# Side-chain swaps in an antibody Fv against a PadR family regulator

Target, a PadR family transcriptional regulator from Actinomycetes: MPPQPTATQLRKGVLELAILTLLAEEESYGAELVDRLSHHPGLAAPAGTVYPLLTRLTRAKALTTRWQESPVGPPRKYYSLTREGHELRTTLTEDWRLLVDAMTTLLPDPA

Starting Fv: VH: QVQLVQSGAEVKKPGASVKVSCKAFGYTFTDYDIHWVRQAPGQGLEWVGWIEPDNGDTNYAQKFQGRVTMTRDTSISTAYMELSRLRSDDTAVYYCARDDYMIDTLDIWGQGTMVTVSS VL: DIQMTQSPSSVSASVGDRVTIACRASESIRKNLNWYQQRPGKAPQLLIYAATYLLSGVPSRFSGSGSGTDFTLTINSLQPEDFATYYCQQRDPNHDTFGGGTKLEIK

Folding the sequences together gives this model.
């Protein structure tokens, strides 16, 4: 019986780092970020998963926002990294690399 | 139809507690935060706090710290606000409202629940 | 926490008048300001978000302006259905704050 809640939690931790990494490359509005994530197999996530993470990161002061006019339709809320966001991304990247190294050692070699 | 439906009016004595419910219809309950806002008779809107329904995290206005508890039951798409040690100045209409993260607003409001605190 | 000061607290006006309501934040909130209308006995309803953008279905006689600390809601050519109380709201990432409200009474 697979541990679906555990797999979901693992993916959410990775999504946070992925979001920070994409935003370090270029600021994005929410729907655009959902689209950018969809281009990385295994990282695709619906708006209902991505937007709460953006909200949490903004509340943690890792992101800042600005409203921008759109030529068609309503204004767009752009997200970008703060100084704290860049520091968080660096910390999470190092933690991720340590985790990958540890799990590579523990897991069987692929066939 | 997206809507929030609240429990009925309550009459309480000072020192008691009240628990107001807010049931969501027509959308994925865990995708949107729920805010609670109250309005004393003849007065303005006062923000009480929010709850994140998917994980249960909360944040309360300083004035209500220690007296308010916000919870939810995701199986029935319902948020709750409990206010304890009631005083006469807690008499108000209590609203729940959905936080639309796309436009950063409280876009859908419940009908309000009148809570009257009197001896 | 950010304080929101709304003025005037009430205003009396006639149908057809232009009414302006002010909202001031204690520190810059950029364009993170919303306007709500509350008719008597009803829940508040969103009018304007991001300081200036009308929600779909809101009559064009309503407009919002401002950025930073000073914001304005304007009603051009007041109609009888505009009798209501108007609230501004700012969104701190963790806390919301409402202005004190402006009650608009029709003469």
């Amino acid at each position: 019986m697979p541990p679906q809640p555990t797999a979901t939690q693992l993916r959410k931790g990775v999504l946070e780092l992925a979001i920070l990494t994409l935003l370090a490359e270029e600021e994005s509005y929410g729907a655009e970020l959902v689209d950018r994530l969809s281009h990385h197999p295994g990282l695709a996530a619906p708006a209902g998963t991505v937007y709460p993470l953006l909200t949490r990161l903004t509340r943690a002061k890792a992101l800042t926002t600005r409203w921008q006019e759109s030529p068609v339709g309503p204004p767009r809320k752009y997200y970008s990294l703060t100084r704290e966001g860049h520091e968080l991304r660096t910390t999470l990247t190092e933690d991720w690399r340590l985790l990958v190294d540890a799990m590579t050692t523990l897991l069987p070699d692929p066939a | 139809q997206v809507q929030l439906v609240q429990s009925g009016a309550e009459v309480k004595k000072p020192g008691a507690s009240v628990k107001v419910s807010c049931k969501a219809f027509g959308y994925t309950f865990t995708d949107y935060d729920i805010h609670w806002v109250r309005q004393a008779p003849g007065q303005g809107l006062e923000w009480v706090g929010w709850i994140e329904p998917d994980n249960g995290d909360t944040n309360y206005a300083q004035k209500f710290q220690g007296r308010v508890t916000m919870t939810r039951d995701t199986s029935i798409s319902t948020a709750y606000m409990e206010l304890s040690r009631l005083r006469s100045d807690d008499t108000a209409v209590y609203y729940c409202a959905r936080d639309d993260y796309m436009i950063d607003t409280l876009d859908i409001w419940g009908q309000g629940t009148m809570v009257t605190v009197s001896s | 926490d950010i304080q929101m000061t709304q003025s005037p607290s009430s205003v009396s006006a006639s149908v057809g008048d232009r009414v302006t309501i002010a909202c001031r934040a204690s520190e810059s909130i950029r364009k993170n300001l919303n306007w709500y209308q509350q008719r008597p006995g009803k829940a508040p309803q969103l009018l304007i978000y991001a300081a200036t953008y009308l929600l779909s279905g809101v009559p064009s006689r309503f407009s919002g302006s401002g950025s930073g600390t000073d914001f304005t809601l304007t009603i051009n050519s007041l109609q009888p259905e505009d009798f209501a109380t108007y609230y501004c709201q700012q969104r701190d990432p963790n806390h919301d704050t409402f202005g004190g409200g402006t009650k608009l009474e029709i003469k």

The site spanned a helical face bearing Tyr51, Arg56 and Arg59, strands bearing Trp67 and Lys77, and the loop around Pro75. Target residues have no prefix; H: and L: mark the antibody's heavy and light chains, each numbered sequentially. All structures and binding effects here were computed, not measured. Each candidate was compared with its parent, the best design up to then.

## Candidate 1: H:tyrosine 101 to serine, L:alanine 50 to methionine

Predicted binding was greatly reduced. H:Tyr101 in CDR-H3 had rested against Tyr51, and L:Ala50 in CDR-L2 against Trp67, but the candidate could not be placed reliably. Either losing a ring or crowding Trp67 could have been responsible.

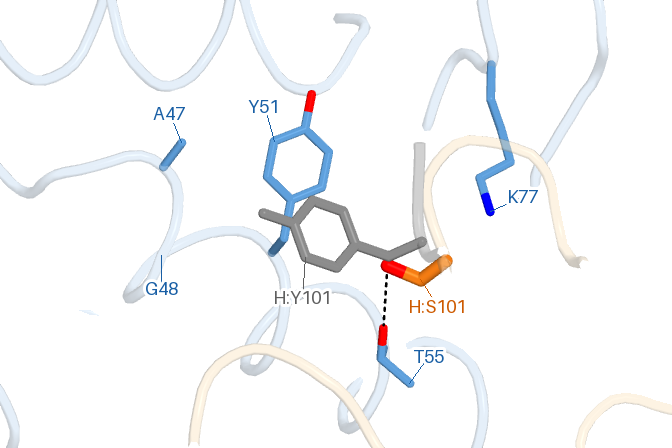
H:Tyrosine 101 to serine near Tyr51, with the old side chain gray, the new one orange and target residues blue. Here and below, any dashes link polar atoms that lie close in one sampled model; the text goes by what most predictions agree on, which may be fewer bonds.

## Candidate 2: H:leucine 106 to phenylalanine, L:histidine 95 to isoleucine

The calculation favored this pair, which became the parent. Neither position, in CDR-H3 and CDR-L3 respectively, touched the target steadily before or after. H:Asp104, however, gained packing against Trp67 and Lys77, suggesting an indirect effect on loop shape.

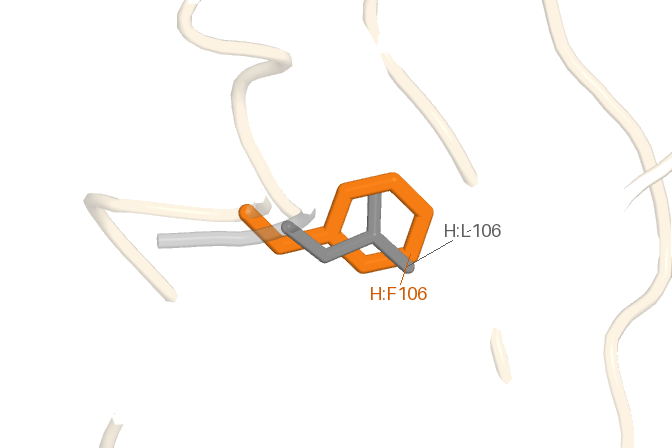
H:Leucine 106 to phenylalanine, with no target residue close enough to draw.

## Candidate 3: H:methionine 102 to glycine, L:tyrosine 53 to lysine

This was a much poorer predicted binder, with no dependable model of the complex. In the parent, H:Met102 lay against Tyr51, while L:Tyr53 in CDR-L2 covered Gly73, Pro74 and Pro75. Glycine offers no side chain, and lysine lacks the flat face that suits proline rings.

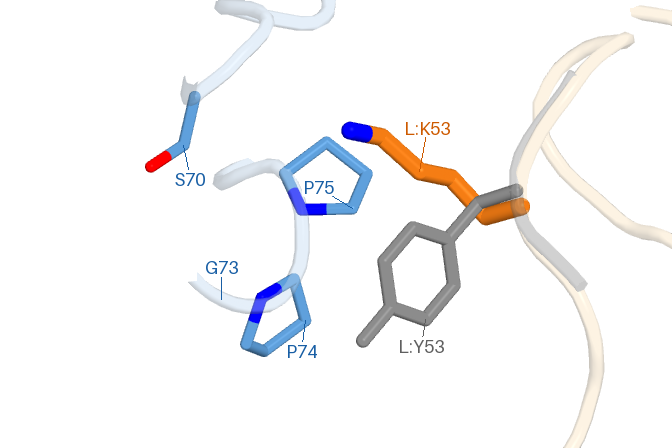
L:Tyrosine 53 to lysine, overlaid on the parent's pose beside Gly73, Pro74 and Pro75.

## Candidate 4: H:tyrosine 101 to phenylalanine, H:aspartate 104 to glycine

These swaps were strongly disfavored by the calculation, and the pose became uncertain. H:Tyr101 had packed against Tyr51 and hydrogen-bonded through its backbone to Lys77, the salt-bridge partner of H:Asp104. Since phenylalanine kept the ring, the missing carboxylate seemed the likelier cause, though it was not tested alone.

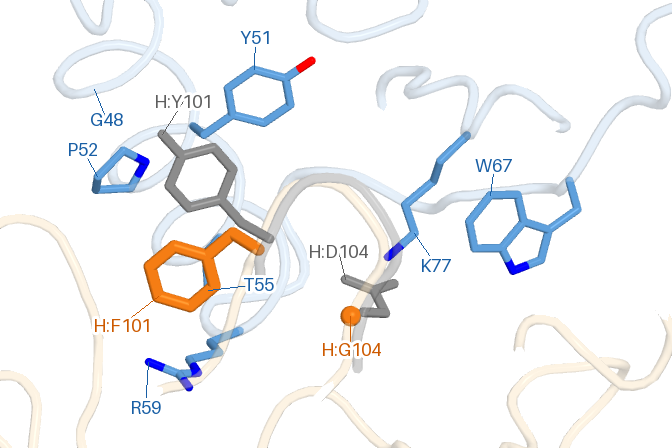
H:Tyrosine 101 to phenylalanine and H:aspartate 104 to glycine near Tyr51, Trp67 and Lys77.

## Candidate 5: L:tyrosine 53 to isoleucine, L:proline 93 to glutamate

Predicted binding fell sharply, and no convincing complex emerged. Besides losing the ring over the target's proline loop, the candidate lost L:Pro93 in CDR-L3, which had nestled against Thr58 and Arg59 with a backbone hydrogen bond to the latter. Proline's rigidity may have supported that fit.

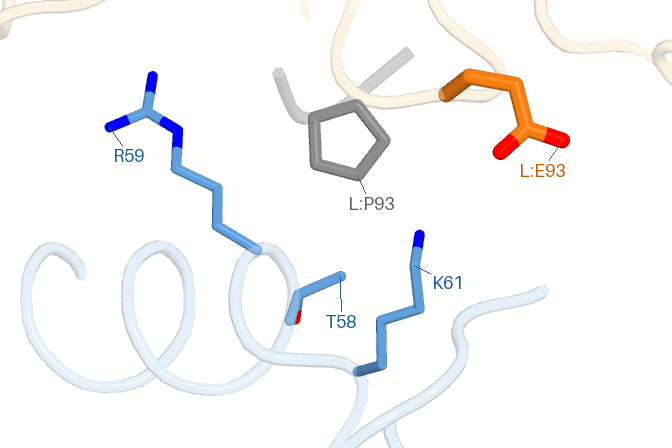
L:Proline 93 to glutamate, overlaid on the parent's pose near Thr58, Arg59 and Lys61.

## Candidate 6: H:aspartate 54 to glutamate, L:tyrosine 53 to isoleucine, L:proline 93 to glutamate

Again the result was a far poorer predicted binder without a reliable pose. H:Asp54 in CDR-H2 had only grazed Arg56 in the parent, and lengthening this acid did not rescue the two light-chain swaps.

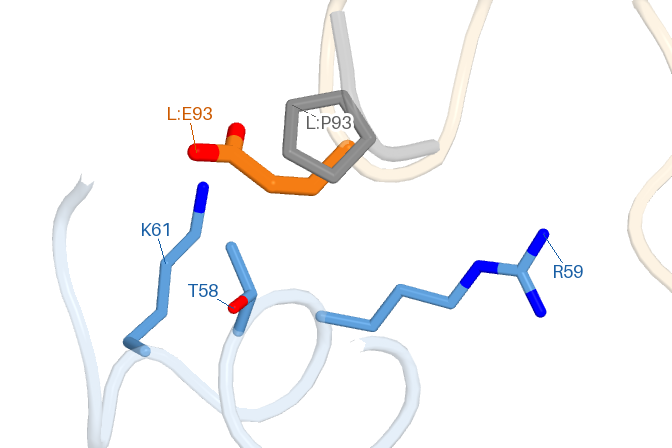
L:Proline 93 to glutamate beside Thr58, Arg59 and Lys61.

## Candidate 7: H:tryptophan 50 to aspartate, L:arginine 30 to tyrosine, L:proline 93 to aspartate

The calculation heavily disfavored this trio and left its placement unresolved. H:Trp50 in CDR-H2 and L:Pro93 had both pressed against Arg59, while L:Arg30 in CDR-L1 hydrogen-bonded to the Thr65 backbone. Negative charge near Arg59 apparently could not make up for the residues removed.

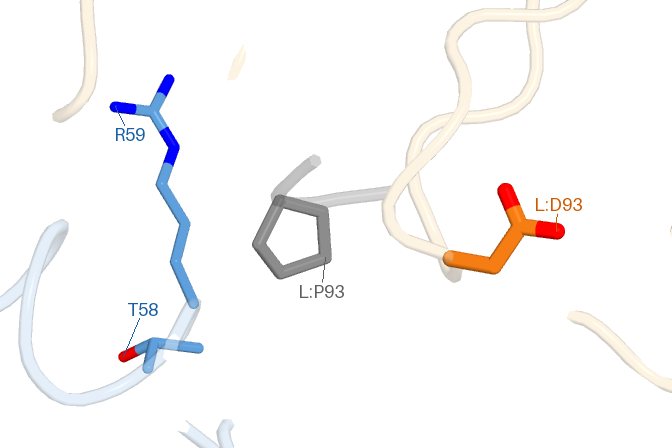
L:Proline 93 to aspartate, overlaid on the parent's pose near Thr58 and Arg59.

## Candidate 8: H:glutamate 52 to aspartate, H:methionine 102 to lysine, L:arginine 91 to phenylalanine

Predicted binding improved, and all three swaps were carried forward. The shorter H:Asp52 kept the salt bridge to Arg56 but gave up the one to Arg59. H:Lys102 lay against Tyr51 as methionine had, plausibly using its aliphatic stem. Neither L:Arg91 nor L:Phe91 made steady target contact, so the contacts left the gain unexplained.

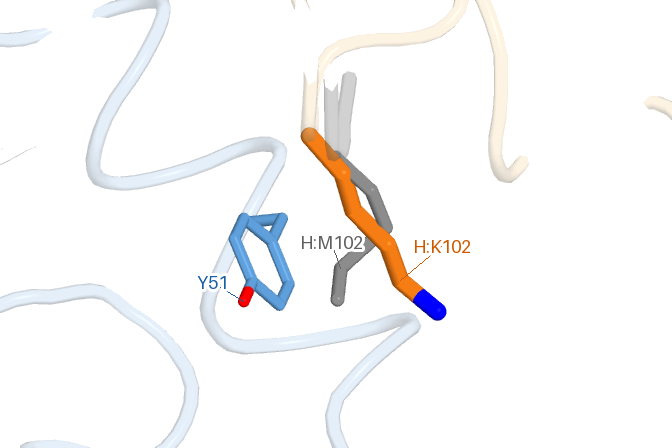
H:Methionine 102 to lysine beside Tyr51.

## Candidate 9: H:asparagine 55 to serine, L:tyrosine 49 to alanine

This pair gave a poorer predicted binder. The framework residue L:Tyr49 had packed against Trp67 and Pro75, whereas H:Asn55 had merely brushed Arg56. Neither replacement held a contact, and the lost aromatic packing probably mattered more.

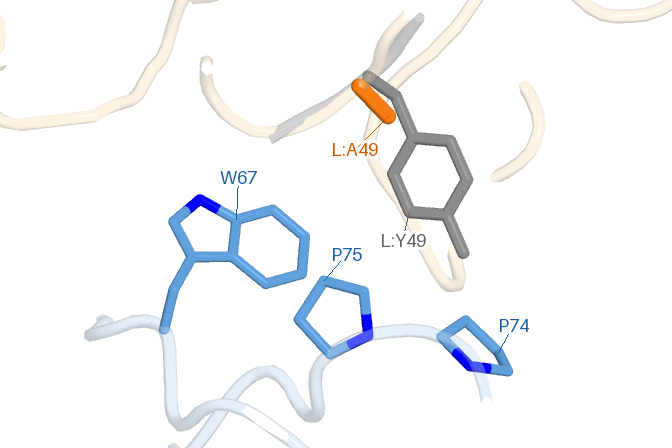
L:Tyrosine 49 to alanine near Trp67, Pro74 and Pro75.

## Candidate 10: H:tyrosine 101 to histidine, H:isoleucine 103 to valine, L:threonine 52 to leucine

Predicted binding was essentially unchanged, so the parent stayed. H:His101 retained the Tyr51 and Lys77 contacts, added packing against Pro52 and Thr55, and hydrogen-bonded to Thr55. H:Val103 met Trp67 more fully. Perhaps offsetting these gains, L:Leu52 lost threonine's faint touch on Glu69, and L:Asn94 lost its hydrogen bond to the Arg59 backbone.

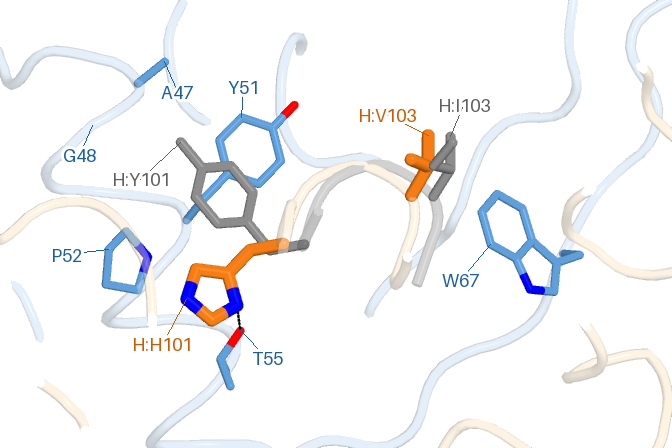
H:Tyrosine 101 to histidine and H:isoleucine 103 to valine near Tyr51, Thr55 and Trp67.

## Candidate 11: H:tryptophan 50 to tyrosine, H:aspartate 104 to glutamate

These conservative swaps greatly reduced predicted binding. H:Tyr50 still lay against Arg59 and added a hydrogen bond, and H:Glu104 kept the packing and salt bridge with Lys77. However, the H:Tyr101 backbone lost its bond to Lys77. The longer acid may have shifted that lysine, but the contacts hardly explained so large a drop.

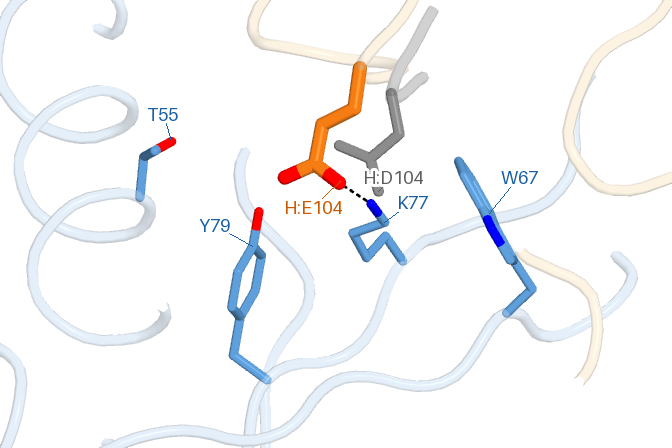
H:Aspartate 104 to glutamate near Trp67, Lys77 and Tyr79.

## Candidate 12: L:lysine 31 to tyrosine, L:tyrosine 49 to tryptophan

The pair was strongly disfavored by the calculation. L:Trp49 reached Pro74 as well as Trp67 and Pro75, but L:Tyr53 lost Pro74, as though the rings competed for space. L:Tyr31 still skimmed Trp67 but gave up lysine's light contact with the oppositely charged Glu69.

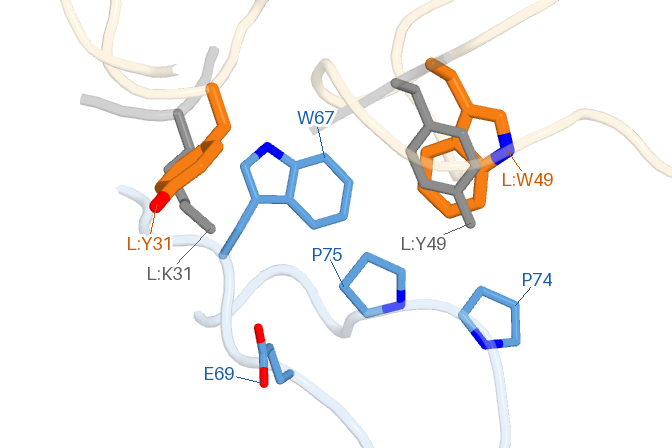
L:Tyrosine 49 to tryptophan and L:lysine 31 to tyrosine near Trp67, Glu69, Pro74 and Pro75.

## Candidate 13: H:tryptophan 50 to glutamate, L:lysine 31 to histidine, L:proline 93 to aspartate

A much poorer predicted binder resulted. H:Glu50 scarcely reached Arg59, L:Asp93 only grazed Lys61, and the salt bridges from H:Asp33 to Arg59 and H:Asp54 to Lys12 disappeared. L:His31 gained packing and a hydrogen bond with Trp67, and H:Tyr101 packed more widely, but the losses around Arg59 probably dominated.

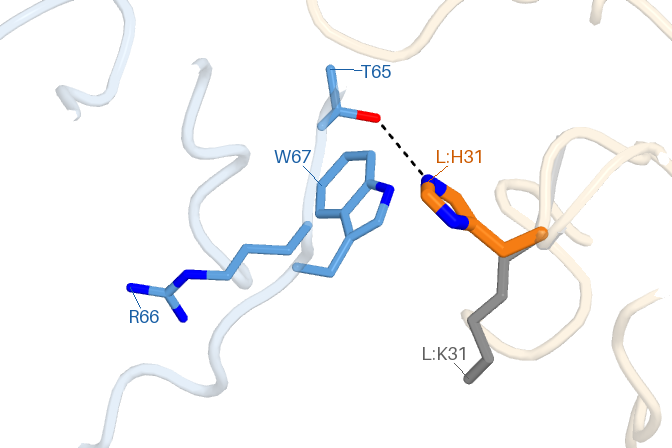
L:Lysine 31 to histidine near Thr65, Arg66 and Trp67, with the parent overlaid on the new pose.

## Candidate 14: H:asparagine 55 to aspartate, H:tyrosine 101 to glycine, L:lysine 31 to isoleucine

Predicted binding was reduced. H:Asp55 gained a salt bridge to Arg56, and L:Ile31 settled against Trp67. H:Gly101 kept the backbone bond to Lys77 but had no ring for Tyr51, and L:Asn94 lost its bond to the Arg59 backbone. Those losses seemingly outweighed the additions.

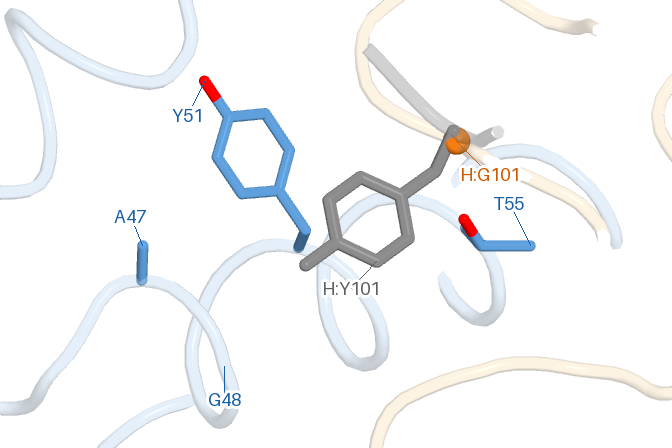
H:Tyrosine 101 to glycine near Gly48, Tyr51 and Thr55.

## Candidate 15: H:aspartate 31 to glutamate, L:tyrosine 53 to leucine

The calculation disfavored these swaps by a wide margin. H:Glu31 in CDR-H1 met Gly48 as aspartate had, but L:Leu53 covered only Pro75, letting go of Pro74. Also lost were the contacts of L:Tyr49 with Pro75, L:Asn32 with Trp67 and H:Asp54 with Lys12. The tyrosine ring may have helped seat its neighbors.

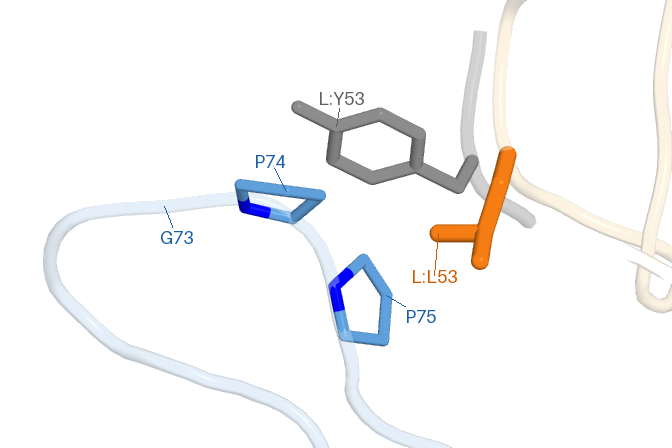
L:Tyrosine 53 to leucine beside Gly73, Pro74 and Pro75.

## Candidate 16: H:aspartate 31 to threonine, L:aspartate 96 to threonine

This was a better predicted binder, and both swaps were kept. H:Thr31 only brushed Gly48 and Pro52, where aspartate had packed against Gly48. Neither L:Asp96 nor L:Thr96 in CDR-L3 touched the target steadily. The contacts did not explain the gain, though shedding two charges might have eased desolvation.

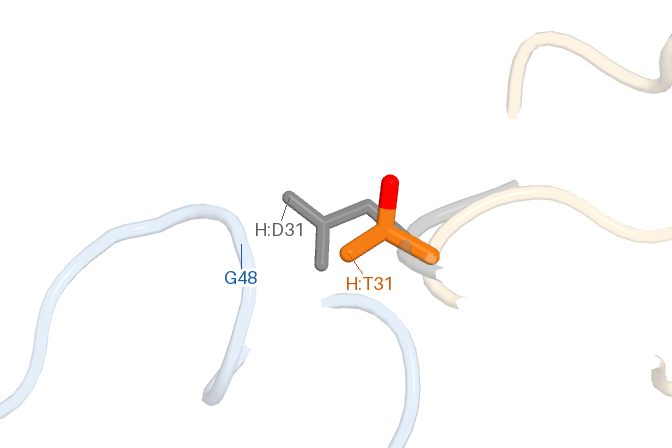
H:Aspartate 31 to threonine beside Gly48.

## The final design and what the target wanted

Candidate 16 was best overall, with predicted binding far better than at the start. It combined H:Thr31, H:Asp52, H:Lys102, H:Phe106, L:Phe91, L:Ile95 and L:Thr96.

Final Fv: VH: QVQLVQSGAEVKKPGASVKVSCKAFGYTFTTYDIHWVRQAPGQGLEWVGWIDPDNGDTNYAQKFQGRVTMTRDTSISTAYMELSRLRSDDTAVYYCARDDYKIDTFDIWGQGTMVTVSS VL: DIQMTQSPSSVSASVGDRVTIACRASESIRKNLNWYQQRPGKAPQLLIYAATYLLSGVPSRFSGSGSGTDFTLTINSLQPEDFATYYCQQFDPNITTFGGGTKLEIK

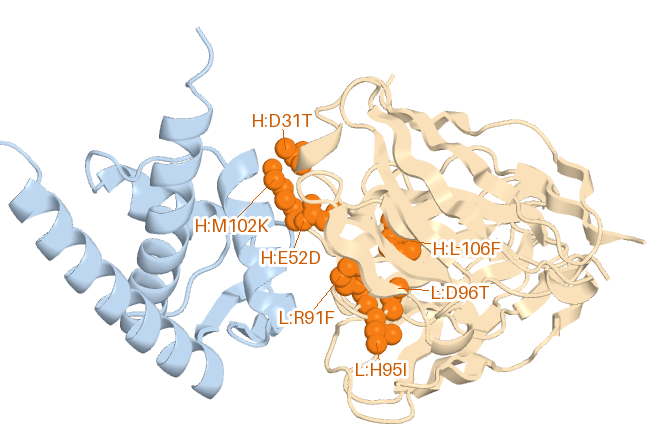
The final complex, with the target pale blue, the binder pale orange and side chains changed from the start as orange spheres.

Because swaps always came in groups, individual preferences remained inferences. The predictions favored short acids facing the target's basic residues: H:Asp33 at Arg59, H:Asp52 and H:Asp54 at Arg56, and H:Asp104 at Lys77. They also favored packing around Arg59 from H:Trp50 and L:Pro93, and both a ring and a long side chain against Tyr51, supplied by H:Tyr101 (histidine appeared tolerable) and H:Lys102. Trp67 and the proline loop were best served by L:Tyr49, L:Tyr53 and the small L:Ala50, while L:Arg30, L:Lys31 and L:Asn32 made polar contacts with Thr65, Glu69 and Trp67.

The calculation disfavored candidates that put acids in place of H:Trp50 or L:Pro93, stripped the interface tyrosines of their rings, or enlarged L:Tyr49 or H:Asp104.